# Shaping a nanobody against ribosomal protein L12

The starting design is a nanobody that the model cannot place with confidence anywhere on its target, the fungal 60S ribosomal protein L12. Every structure here is computed, and every verdict on binding rests on a predicted interface rather than a measurement.

Target sequence: MPPKMDPNEIKVIHLRATGGEVGASSALAPKIGPLGLSPKKVGEDIAKATGDWKGLRVTVKLTIQNRQAAVSVVPSASSLVIKALKEPPRDRKKEKNIKHTKSVPLDEIINIARTMRFKSMAKDLKGTVKEILGTAFSTGCQVDGRSPKDVSDDIESGEIEIPEE

Starting nanobody: EVKLVESGGGLVQPGGSLRLSCAASGSLSDFLEVGWYRQTPGKQRDLVADIEGEAFFEYGDSVKGRFTISRDNTKNTVYLQMNSLKPEDTAVYYCYGSDYDWEEYWGQGTQVTVSS

This is the structural model for those sequences.
């Protein structure tokens, strides 16, 4: 049976996915088959769109129109922090001695805060940075080799200055 | 084992309001994120609202501006305030949580029906 929908209608679906993995077609078929989409093709598109998030649980937004789906990743603070711990800034195999550090540079925390500003209720970037530090603390990660709480205290006291943007 | 229990669903007229509650048997601070999904028959659960920690919010496009997620850590309860309800909002609403080990927890669901 063809779908009942107006082909020009836009539908938005949010899904949980593990980054870089091709999801099971059987899990996708009930959701997207009636919309005229191939579960196999959509699963491959999700795996491709989430390649930078390998092994991380992320939310994927499917925007469906005219029997086509656009895939985008909805970032989360925790997944960005964990990605910063796992994603080597350089070729780790050539650098040798890759350490399983639980530390993220403060500059990276600030960049994550910029990325997450759209979801944050904080008044300014400084507030969002403190929210990301809370996330880092909850995940068990250090910042510049220190407790995220100590870093947050230094930001509040002015010992560490955060850019306005 | 942590359990999530929804309440507050029911029948409401278009334009009306409802407030859903989700009680957690453990501490909400143990969750990386909590939120609400909804499901109509024959379809998968779709995001309604999500809060990561206490500070980062996401809403489904069709509910943005009408629904508000909040949490009360002293009561270990997550709320969904639903205003300006439409017949299209009729669904089973599920409370959802994900912990820091990426384990997922789902409530039993509560039916919301928006009809004259």
């Amino acid at each position: 049976m063809p779908p009942k929908m107006d082909p020009n209608e836009i539908k938005v679906i949010h899904l949980r996915a593990t980054g870089g993995e091709v999801g099971a077609s059987s899990a996708l078929a009930p959701k997207i088959g009636p919309l005229g989409l191939s579960p196999k093709k959509v699963g491959e598109d999700i795996a491709k769109a989430t390649g930078d998030w390998k092994g991380l649980r992320v939310t994927v937004k499917l925007t469906i129109q005219n029997r086509q789906a656009a895939v985008s990743v909805v970032p989360s603070a925790s997944s960005l922090v964990i990605k910063a711990l796992k994603e080597p800034p350089r070729d780790r195999k050539k650098e040798k001695n890759i350490k399983h550090t639980k530390s993220v540079p403060l500059d990276e925390i600030i960049n994550i805060a910029r990325t997450m500003r759209f979801k944050s209720m904080a008044k300014d970037l400084k507030g969002t940075v403190k929210e990301i530090l809370g996330t880092a603390f909850s995940t068990g990660c250090q910042v510049d080799g220190r407790s995220p709480k100590d870093v947050s205290d230094d930001i509040e006291s002015g010992e560490i200055e955060i850019p306005e943007e | 084992e942590v359990k999530l229990v929804e309440s507050g669903g029911g029948l409401v007229q278009p334009g009306g309001s409802l407030r859903l509650s989700c009680a957690a048997s453990g501490s909400l601070s143990d969750f990386l994120e909590v939120g609400w999904y909804r499901q109509t028959p024959g379809k998968q659960r779709d995001l309604v609202a999500d809060i990561e920690g206490e500070a980062f919010f996401e809403y489904g496009d069709s509910v943005k501006g009408r629904f508000t997620i909040s949490r009360d850590n002293t009561k270990n309860t997550v709320y969904l305030q639903m205003n300006s309800l439409k017949p299209e909002d009729t669904a089973v609403y599920y409370c959802y949580g994900s912990d820091y080990d990426w384990e997922e927890y789902w409530g039993q669901g509560t039916q919301v029906t928006v009809s004259s």

Residues are numbered sequentially along each chain, not by an antibody scheme, and all substitutions are in the binder.

## 1. p.Phe56Tyr

What does p.Phe56Tyr do by adding a hydroxyl to a CDR2 ring with no reliably known partners? It is predicted to weaken binding, so the starting design remains the running best. The variant has no settled pose either, and contacts cannot explain the loss.

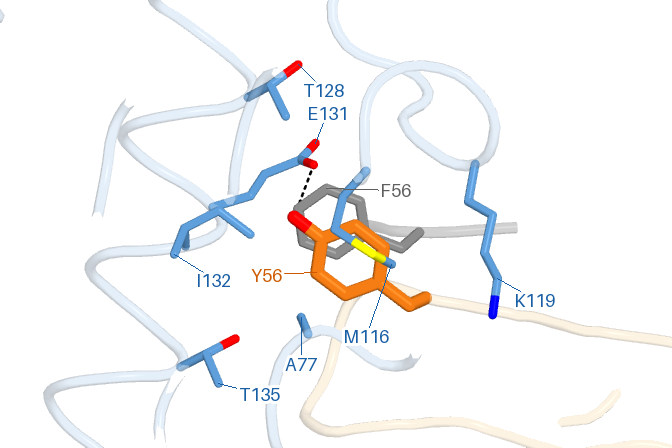
The p.Phe56Tyr site, with the old side chain gray, the new one orange and target residues blue, including Met116, Lys119 and Ile132. The close-ups each come from a single predicted structure, whose polar contacts are dashed; some don't hold up in repeat predictions, and the text doesn't count them.

## 2. p.Phe57Asp

Next door in CDR2, where the contacts are equally uncertain, what if p.Phe57Asp trades a ring for a small acid? This variant is less likely to bind, by the model, and is dropped. Losing hydrophobic surface may matter, but there is no dependable pose to confirm it.

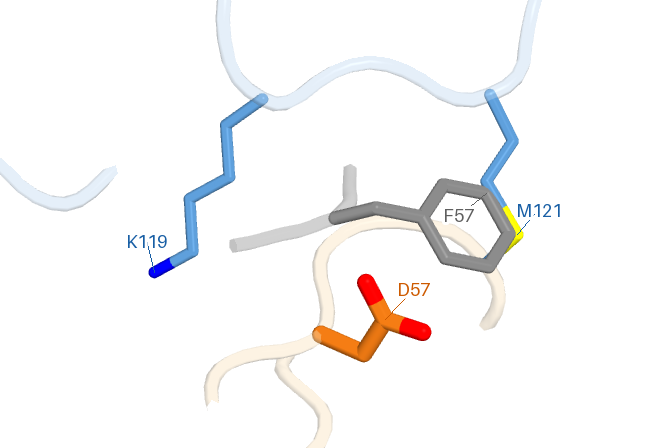
The p.Phe57Asp site with target Lys119 and Met121.

## 3. p.Trp102Tyr

Does CDR3 respond when p.Trp102Tyr shrinks an aromatic residue whose partners are undefined? Predicted binding is about the same, and the running best keeps tryptophan. With the placement still uncertain, we learn little about either ring.

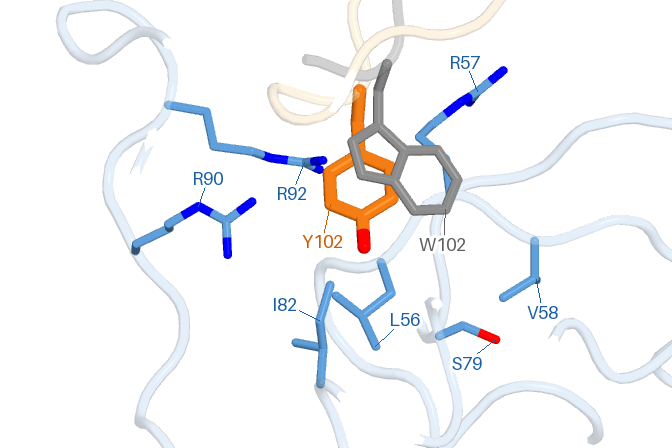
The p.Trp102Tyr site with target residues including Leu56, Arg57 and Ile82.

## 4. p.Phe56Val

Back at Phe56 in CDR2, still without defined partners, how does the smaller, branched side chain of p.Phe56Val fare? The model makes it less likely to bind. Phenylalanine stays, having outdone both tyrosine and valine, although no trustworthy pose shows why.

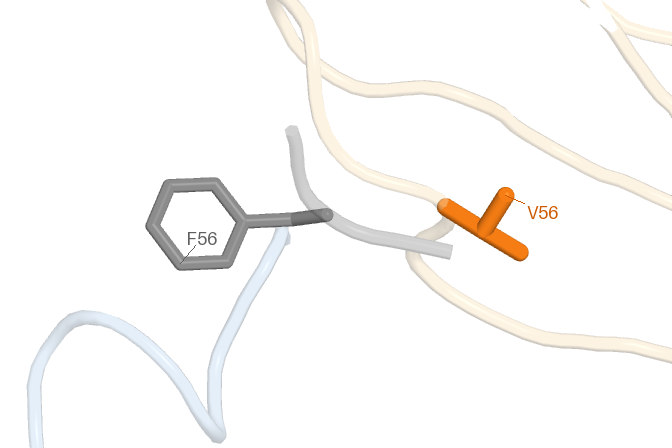
The p.Phe56Val site, with the old binder laid onto the new pose and no target residue near enough to draw.

## 5. p.Glu58Tyr

Glu58 in CDR2 also lacks assignable contacts, so what follows when p.Glu58Tyr replaces its acid with a phenol? The variant is far more likely to bind, by the model, and becomes the running best.

A confident pose now appears. Tyr58 hydrogen-bonds to target His14 and nestles against target His14, Val74, Phe118 and Lys119. A broad ring with a polar tip probably suits this partly hydrophobic patch and anchors the nanobody.

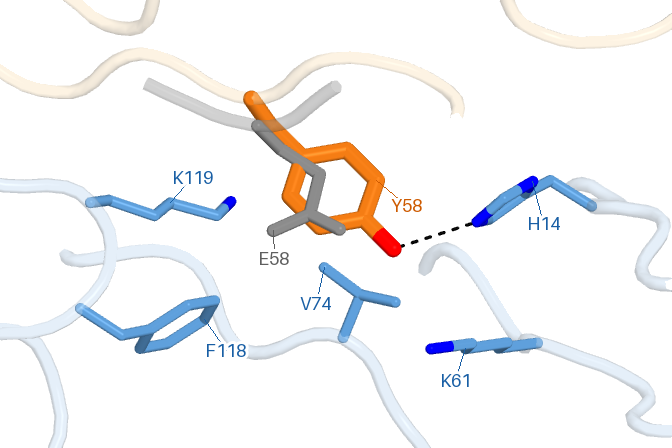
The p.Glu58Tyr site with target His14, Lys61, Val74, Phe118 and Lys119.

## 6. p.Trp102Leu

In this pose, Trp102 of CDR3 rests against target Leu56, Arg57 and Ser79. What comes of p.Trp102Leu, which keeps it hydrophobic but removes the rings? Binding is predicted to weaken sharply, and tryptophan stays. Leu102 makes no consistent contact, suggesting that it lacks the reach of the indole.

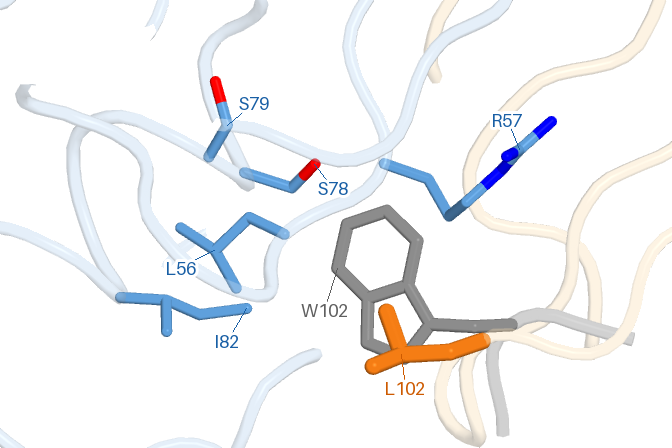
The p.Trp102Leu site with target residues including Leu56, Arg57 and Ser79.

## 7. p.Glu104Asp

Glu104 in CDR3 forms salt bridges with target Arg16 and Arg57 and lies against the latter. What happens when p.Glu104Asp shortens it by one carbon? The substitution is predicted to strengthen binding and joins the running best.

Asp104 keeps all those contacts, while binder Ser98 gains a hydrogen bond to target Arg16. The shorter, less flexible acid may hold that arginine where other groups can reach it.

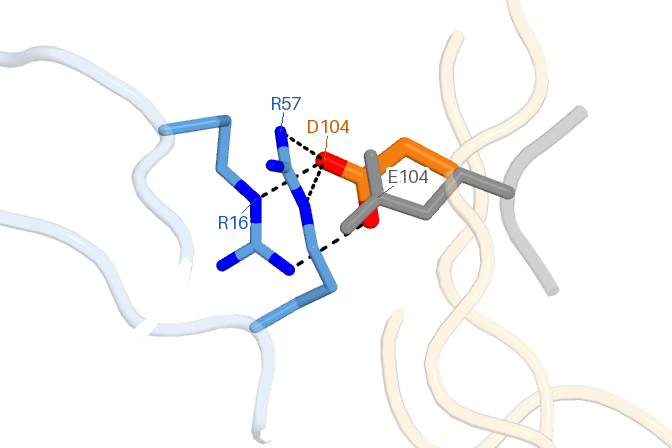
The p.Glu104Asp site with target Arg16 and Arg57.

## 8. p.Trp102Leu

With binder Asp104 in place, Trp102 touches target Leu56, Arg57, Ser78 and Ile82. How does p.Trp102Leu fare in this setting? By the model, the variant is less likely to bind, and it is set aside.

Leucine reaches all of those partners except Ser78. Binder Leu32 picks up target Ser78, and binder Tyr100 meets target Thr139, but these additions apparently cannot replace the broad face of tryptophan.

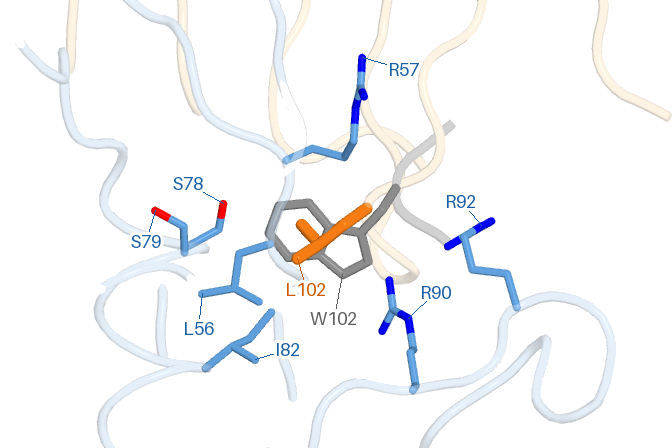
The p.Trp102Leu site with target residues including Leu56, Arg57, Ser78 and Ile82.

## 9. p.Glu33Tyr

Glu33 in CDR1 makes a salt bridge with target Arg16. What does the acid-to-phenol exchange p.Glu33Tyr do here? It is predicted to weaken binding greatly, so glutamate remains.

Tyr33 lies against target Arg16 and hydrogen-bonds to it and to target Ser76, but offers no charge. Packing is also lost elsewhere, including that of binder Tyr96 with target Arg16 and binder Tyr58 with target Phe118. This position seems to need a compact counter-charge more than extra surface.

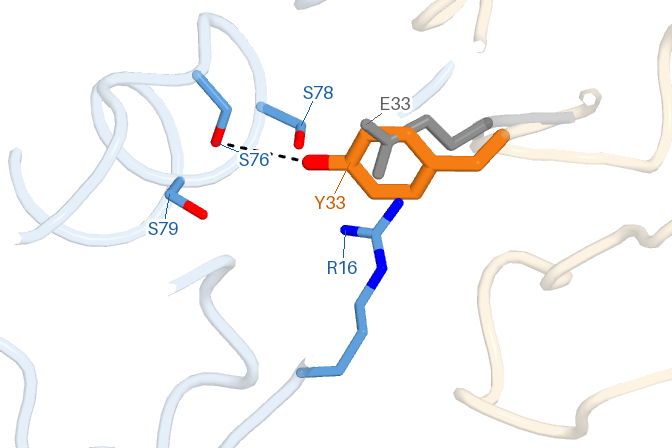
The p.Glu33Tyr site with target Arg16, Ser76, Ser78 and Ser79.

## 10. p.Tyr58Gln and p.Trp102Leu

Binder Tyr58 occupies the patch around target His14, and binder Trp102 the one around target Leu56. What if p.Tyr58Gln and p.Trp102Leu arrive together? The pair leaves the nanobody far less likely to bind, by the model, and neither is kept.

Gln58 retains the hydrogen bond to target His14 but packs only against target Lys119, while Leu102 touches target Leu56 and Ile82. Binder Glu33 and Ser98 also lose their bonds to target Arg16. Removing two aromatics may loosen the whole interface, though their shares cannot be separated here.

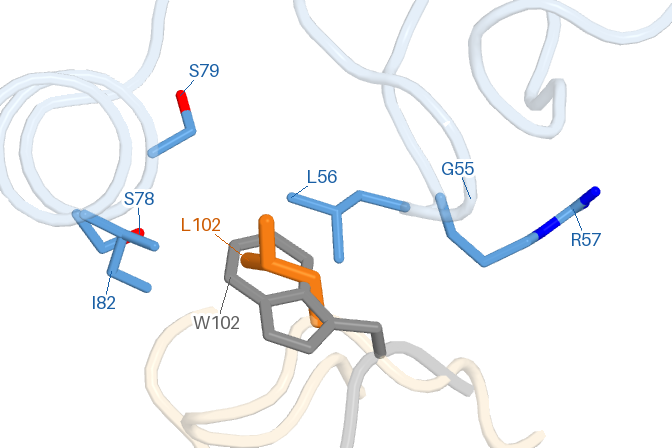
The p.Trp102Leu site with target residues including Leu56, Arg57 and Ile82.

## 11. p.Tyr58Ser

Tyr58 both hydrogen-bonds to target His14 and covers the surrounding patch. What results when p.Tyr58Ser offers a hydroxyl without the ring? Predicted binding weakens steeply, leaving the running best unchanged. Ser58 hydrogen-bonds to target Lys119 instead and loses all the packing, so reach and surface area appear essential.

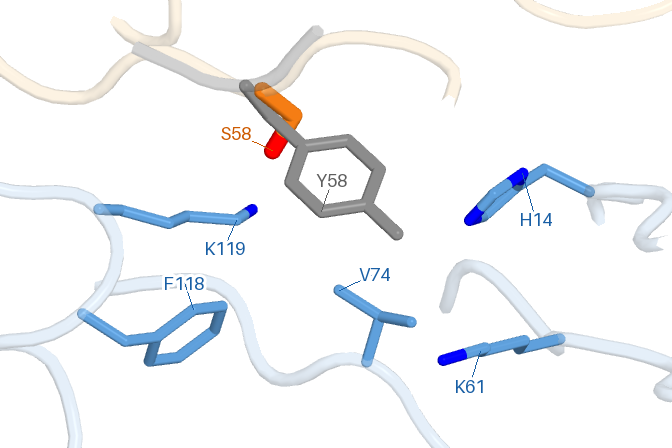
The p.Tyr58Ser site with target residues including His14, Phe118 and Lys119.

## 12. p.Glu52Leu

Glu52 in CDR2 sits against target Ser76 and Ala77, hydrogen-bonding to the backbone of target Ala77 and Ser78 and to the Ser78 side chain. How does the nonpolar p.Glu52Leu compare? It is much less likely to bind, by the model, and is discarded.

The nanobody no longer has a reliable placement. A carboxylate can accept several hydrogen bonds at once and a leucine side chain accepts none, so a second anchor has probably gone.

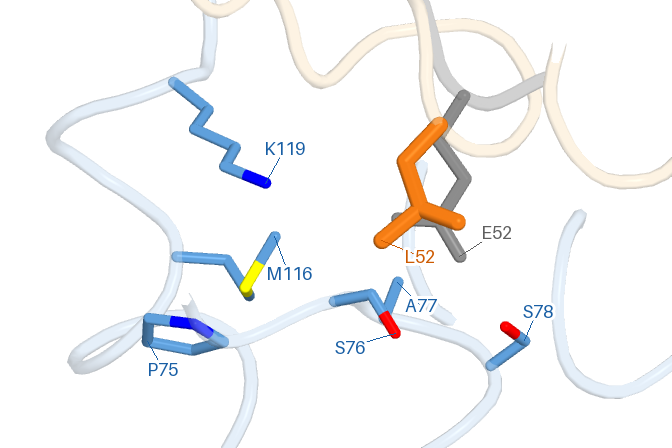
The p.Glu52Leu variant laid onto the earlier design's pose, with target residues including Ser76, Ala77 and Ser78.

## 13. p.Gly53Asn and p.Asp99Trp

Neither Gly53 in CDR2 nor Asp99 in CDR3 touches the target consistently. What happens when p.Gly53Asn and p.Asp99Trp enlarge both? Together they are predicted to strengthen binding, and both enter the running best.

Asn53 hydrogen-bonds to target Thr135, and Trp99 leans on target Lys93. Elsewhere in CDR3, Tyr100 meets target Arg92 and Asp101 hydrogen-bonds to target Ser78 and the Arg57 backbone, while binder Trp102 leaves target Leu56 and Ile82. The gain may come from the new contacts or from this rearrangement, and neither substitution can claim it alone.

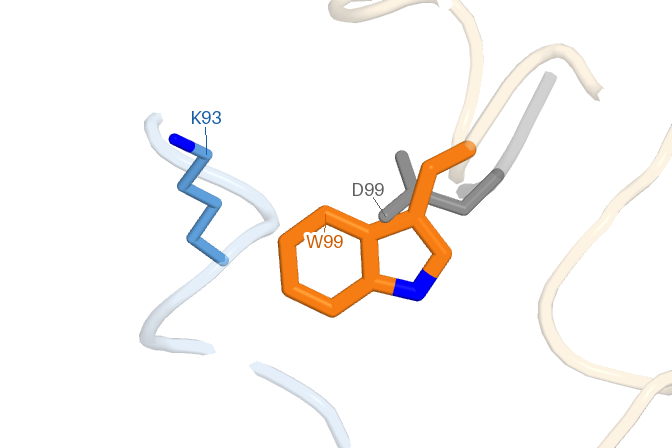
The p.Asp99Trp site with target Lys93.

## 14. p.Phe57Tyr and p.Tyr58Pro

In CDR2, Phe57 touches target Met121 and shares a backbone hydrogen bond with target Lys119, while Tyr58 covers the target's His14 patch. What do p.Phe57Tyr and p.Tyr58Pro do together? The model rates this variant far less likely to bind, and it is not carried forward.

Tyr57 still meets target Met121, but the backbone bond disappears, and Pro58 touches only target Lys119. Proline plausibly distorts the strand as well as removing the aromatic ring, although its effect is not isolated.

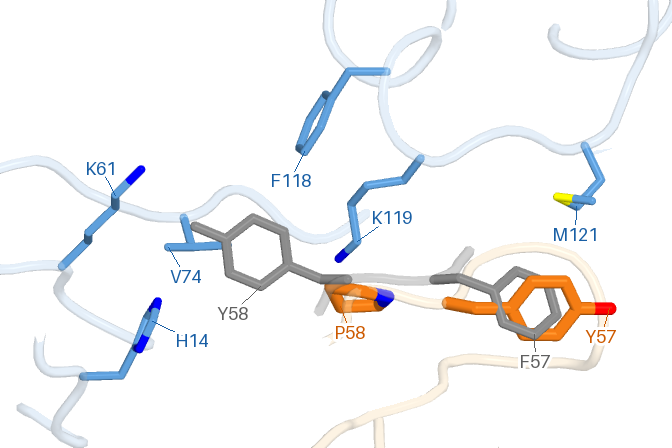
The p.Phe57Tyr and p.Tyr58Pro sites with target residues including His14, Lys119 and Met121.

## 15. p.Tyr58Phe and p.Asp104Gln

Binder Tyr58 hydrogen-bonds to target His14, and binder Asp104 pairs with target Arg16 and Arg57. What if p.Tyr58Phe removes the hydroxyl while p.Asp104Gln swaps the acid for an amide? A large weakening of binding is predicted, so both are rejected.

The pose becomes uncertain. Losing two salt bridges is a plausible cause, but the missing hydroxyl could also contribute.

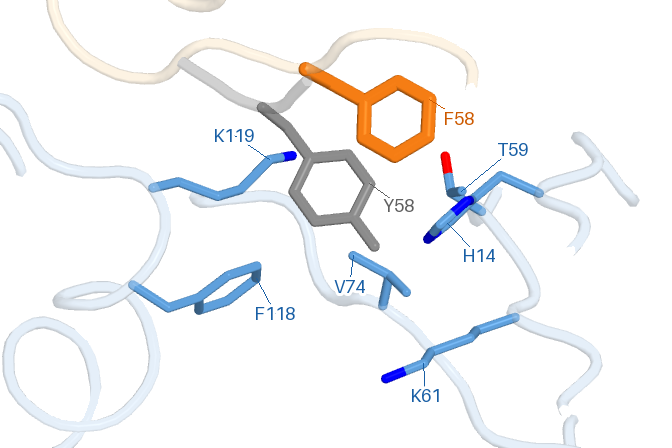
The p.Tyr58Phe site with target residues including His14, Val74 and Phe118.

## 16. p.Glu52Thr and p.Phe57Trp

Binder Glu52 holds target Ser76 through Ser78, and binder Phe57 engages target Lys119 and Met121. How does CDR2 take the smaller p.Glu52Thr alongside the larger p.Phe57Trp? The result is much less likely to bind, by the model, and the running best stands.

Thr52 finds no lasting partner, and Trp57 keeps target Met121 but loses the backbone bond to target Lys119. This fits a need for glutamate at position 52, as leucine suggests, though the bulkier ring may share the blame.

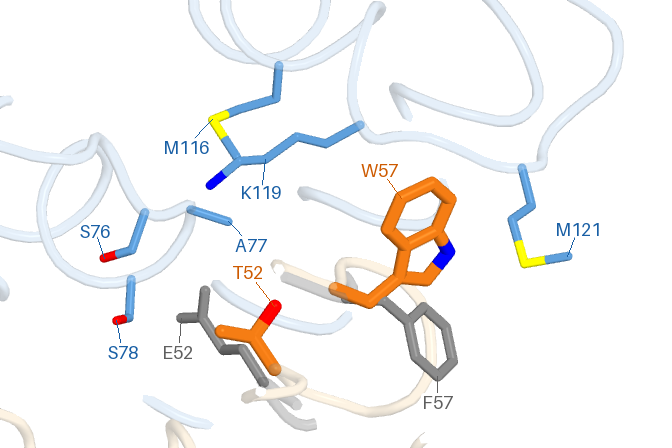
The p.Glu52Thr and p.Phe57Trp sites with target residues including Ala77, Ser78, Lys119 and Met121.

## 17. p.Tyr58Gln

What does p.Tyr58Gln do by itself, replacing the ring that meets target His14, Val74, Phe118 and Lys119? It is predicted to weaken binding, and tyrosine is retained.

Gln58 preserves the hydrogen bond to target His14 and the contact with target Lys119, but gives up the remaining packing. Binder Trp99 also loses target Lys93. The hydrogen bond alone seems unable to stand in for the ring.

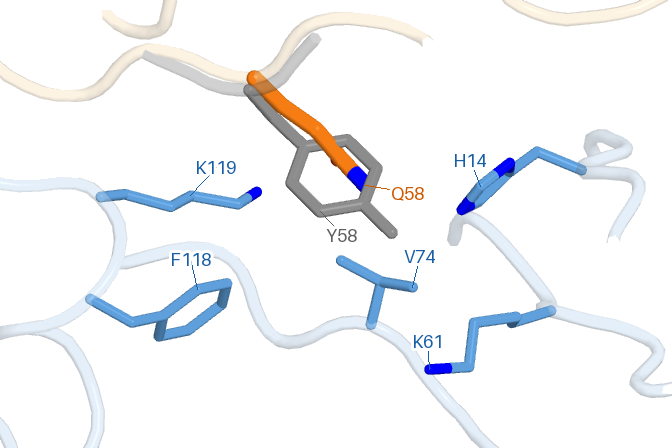
The p.Tyr58Gln site with target residues including His14, Val74, Phe118 and Lys119.

## 18. p.Asn53Leu

Asn53 in CDR2 hydrogen-bonds to target Thr135. What changes with p.Asn53Leu, similar in size but nonpolar? The variant is about as likely to bind, by the model, so asparagine stays.

Leu53 rests against the same threonine. Because threonine carries both a hydroxyl and a methyl group, it may accept either kind of neighbor.

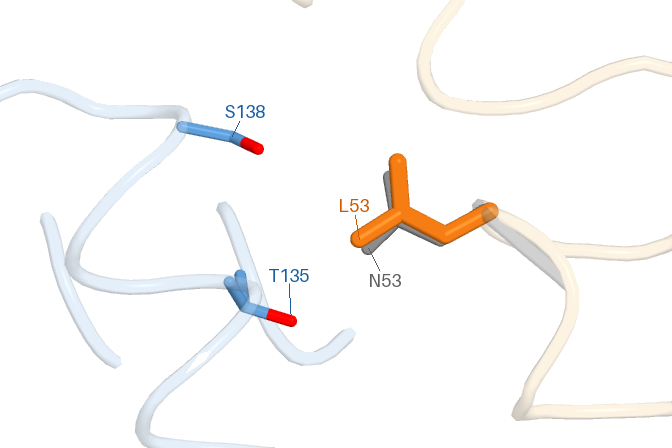
The p.Asn53Leu site with target Thr135 and Ser138.

## The overall best and what the target wants

The overall best comes from variant 13 and carries p.Gly53Asn, p.Glu58Tyr, p.Asp99Trp and p.Glu104Asp. By the model, it is far more likely to bind than the starting design, and its interface is confidently placed.

Final nanobody: EVKLVESGGGLVQPGGSLRLSCAASGSLSDFLEVGWYRQTPGKQRDLVADIENEAFFYYGDSVKGRFTISRDNTKNTVYLQMNSLKPEDTAVYYCYGSWYDWEDYWGQGTQVTVSS

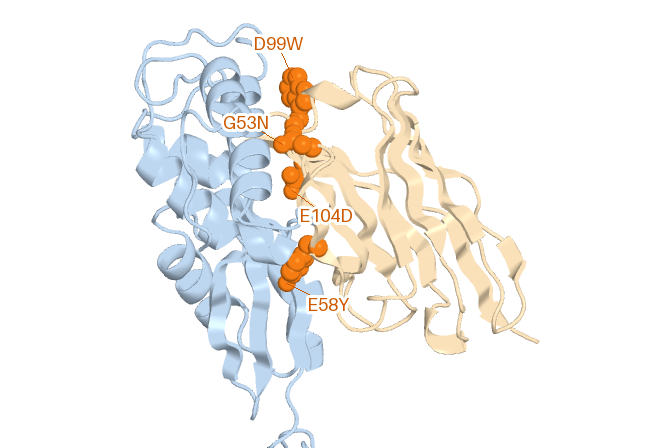
The whole final complex, with the target pale blue, the binder pale orange and side chains that differ from the start as orange spheres.

The predictions favor two anchors in CDR2: tyrosine at 58 for the patch around target His14 and Phe118, and glutamate at 52 for the backbone of target Ala77 and Ser78. Between them, binder Phe56 lies among target residues including Met116 and Ile132, and binder Phe57 pairs its backbone with target Lys119. No variant replacing either phenylalanine does as well, whereas position 53 accepts asparagine or leucine.

Toward the target's basic residues, the predictions favor acids: binder Glu33 for target Arg16, and aspartate over glutamate at binder position 104 for target Arg16 and Arg57. In CDR3 they also prefer tryptophan to leucine at 102, which ends up against target Asp91, Arg92 and Lys93. Binder Trp99 is supported only in combination with Asn53.

The changes to avoid, by the model, are removing the ring at binder position 58 or 102, replacing the acid at 33 or 52 with a neutral residue, and probably neutralizing 104 or disturbing the backbone pairing at 57.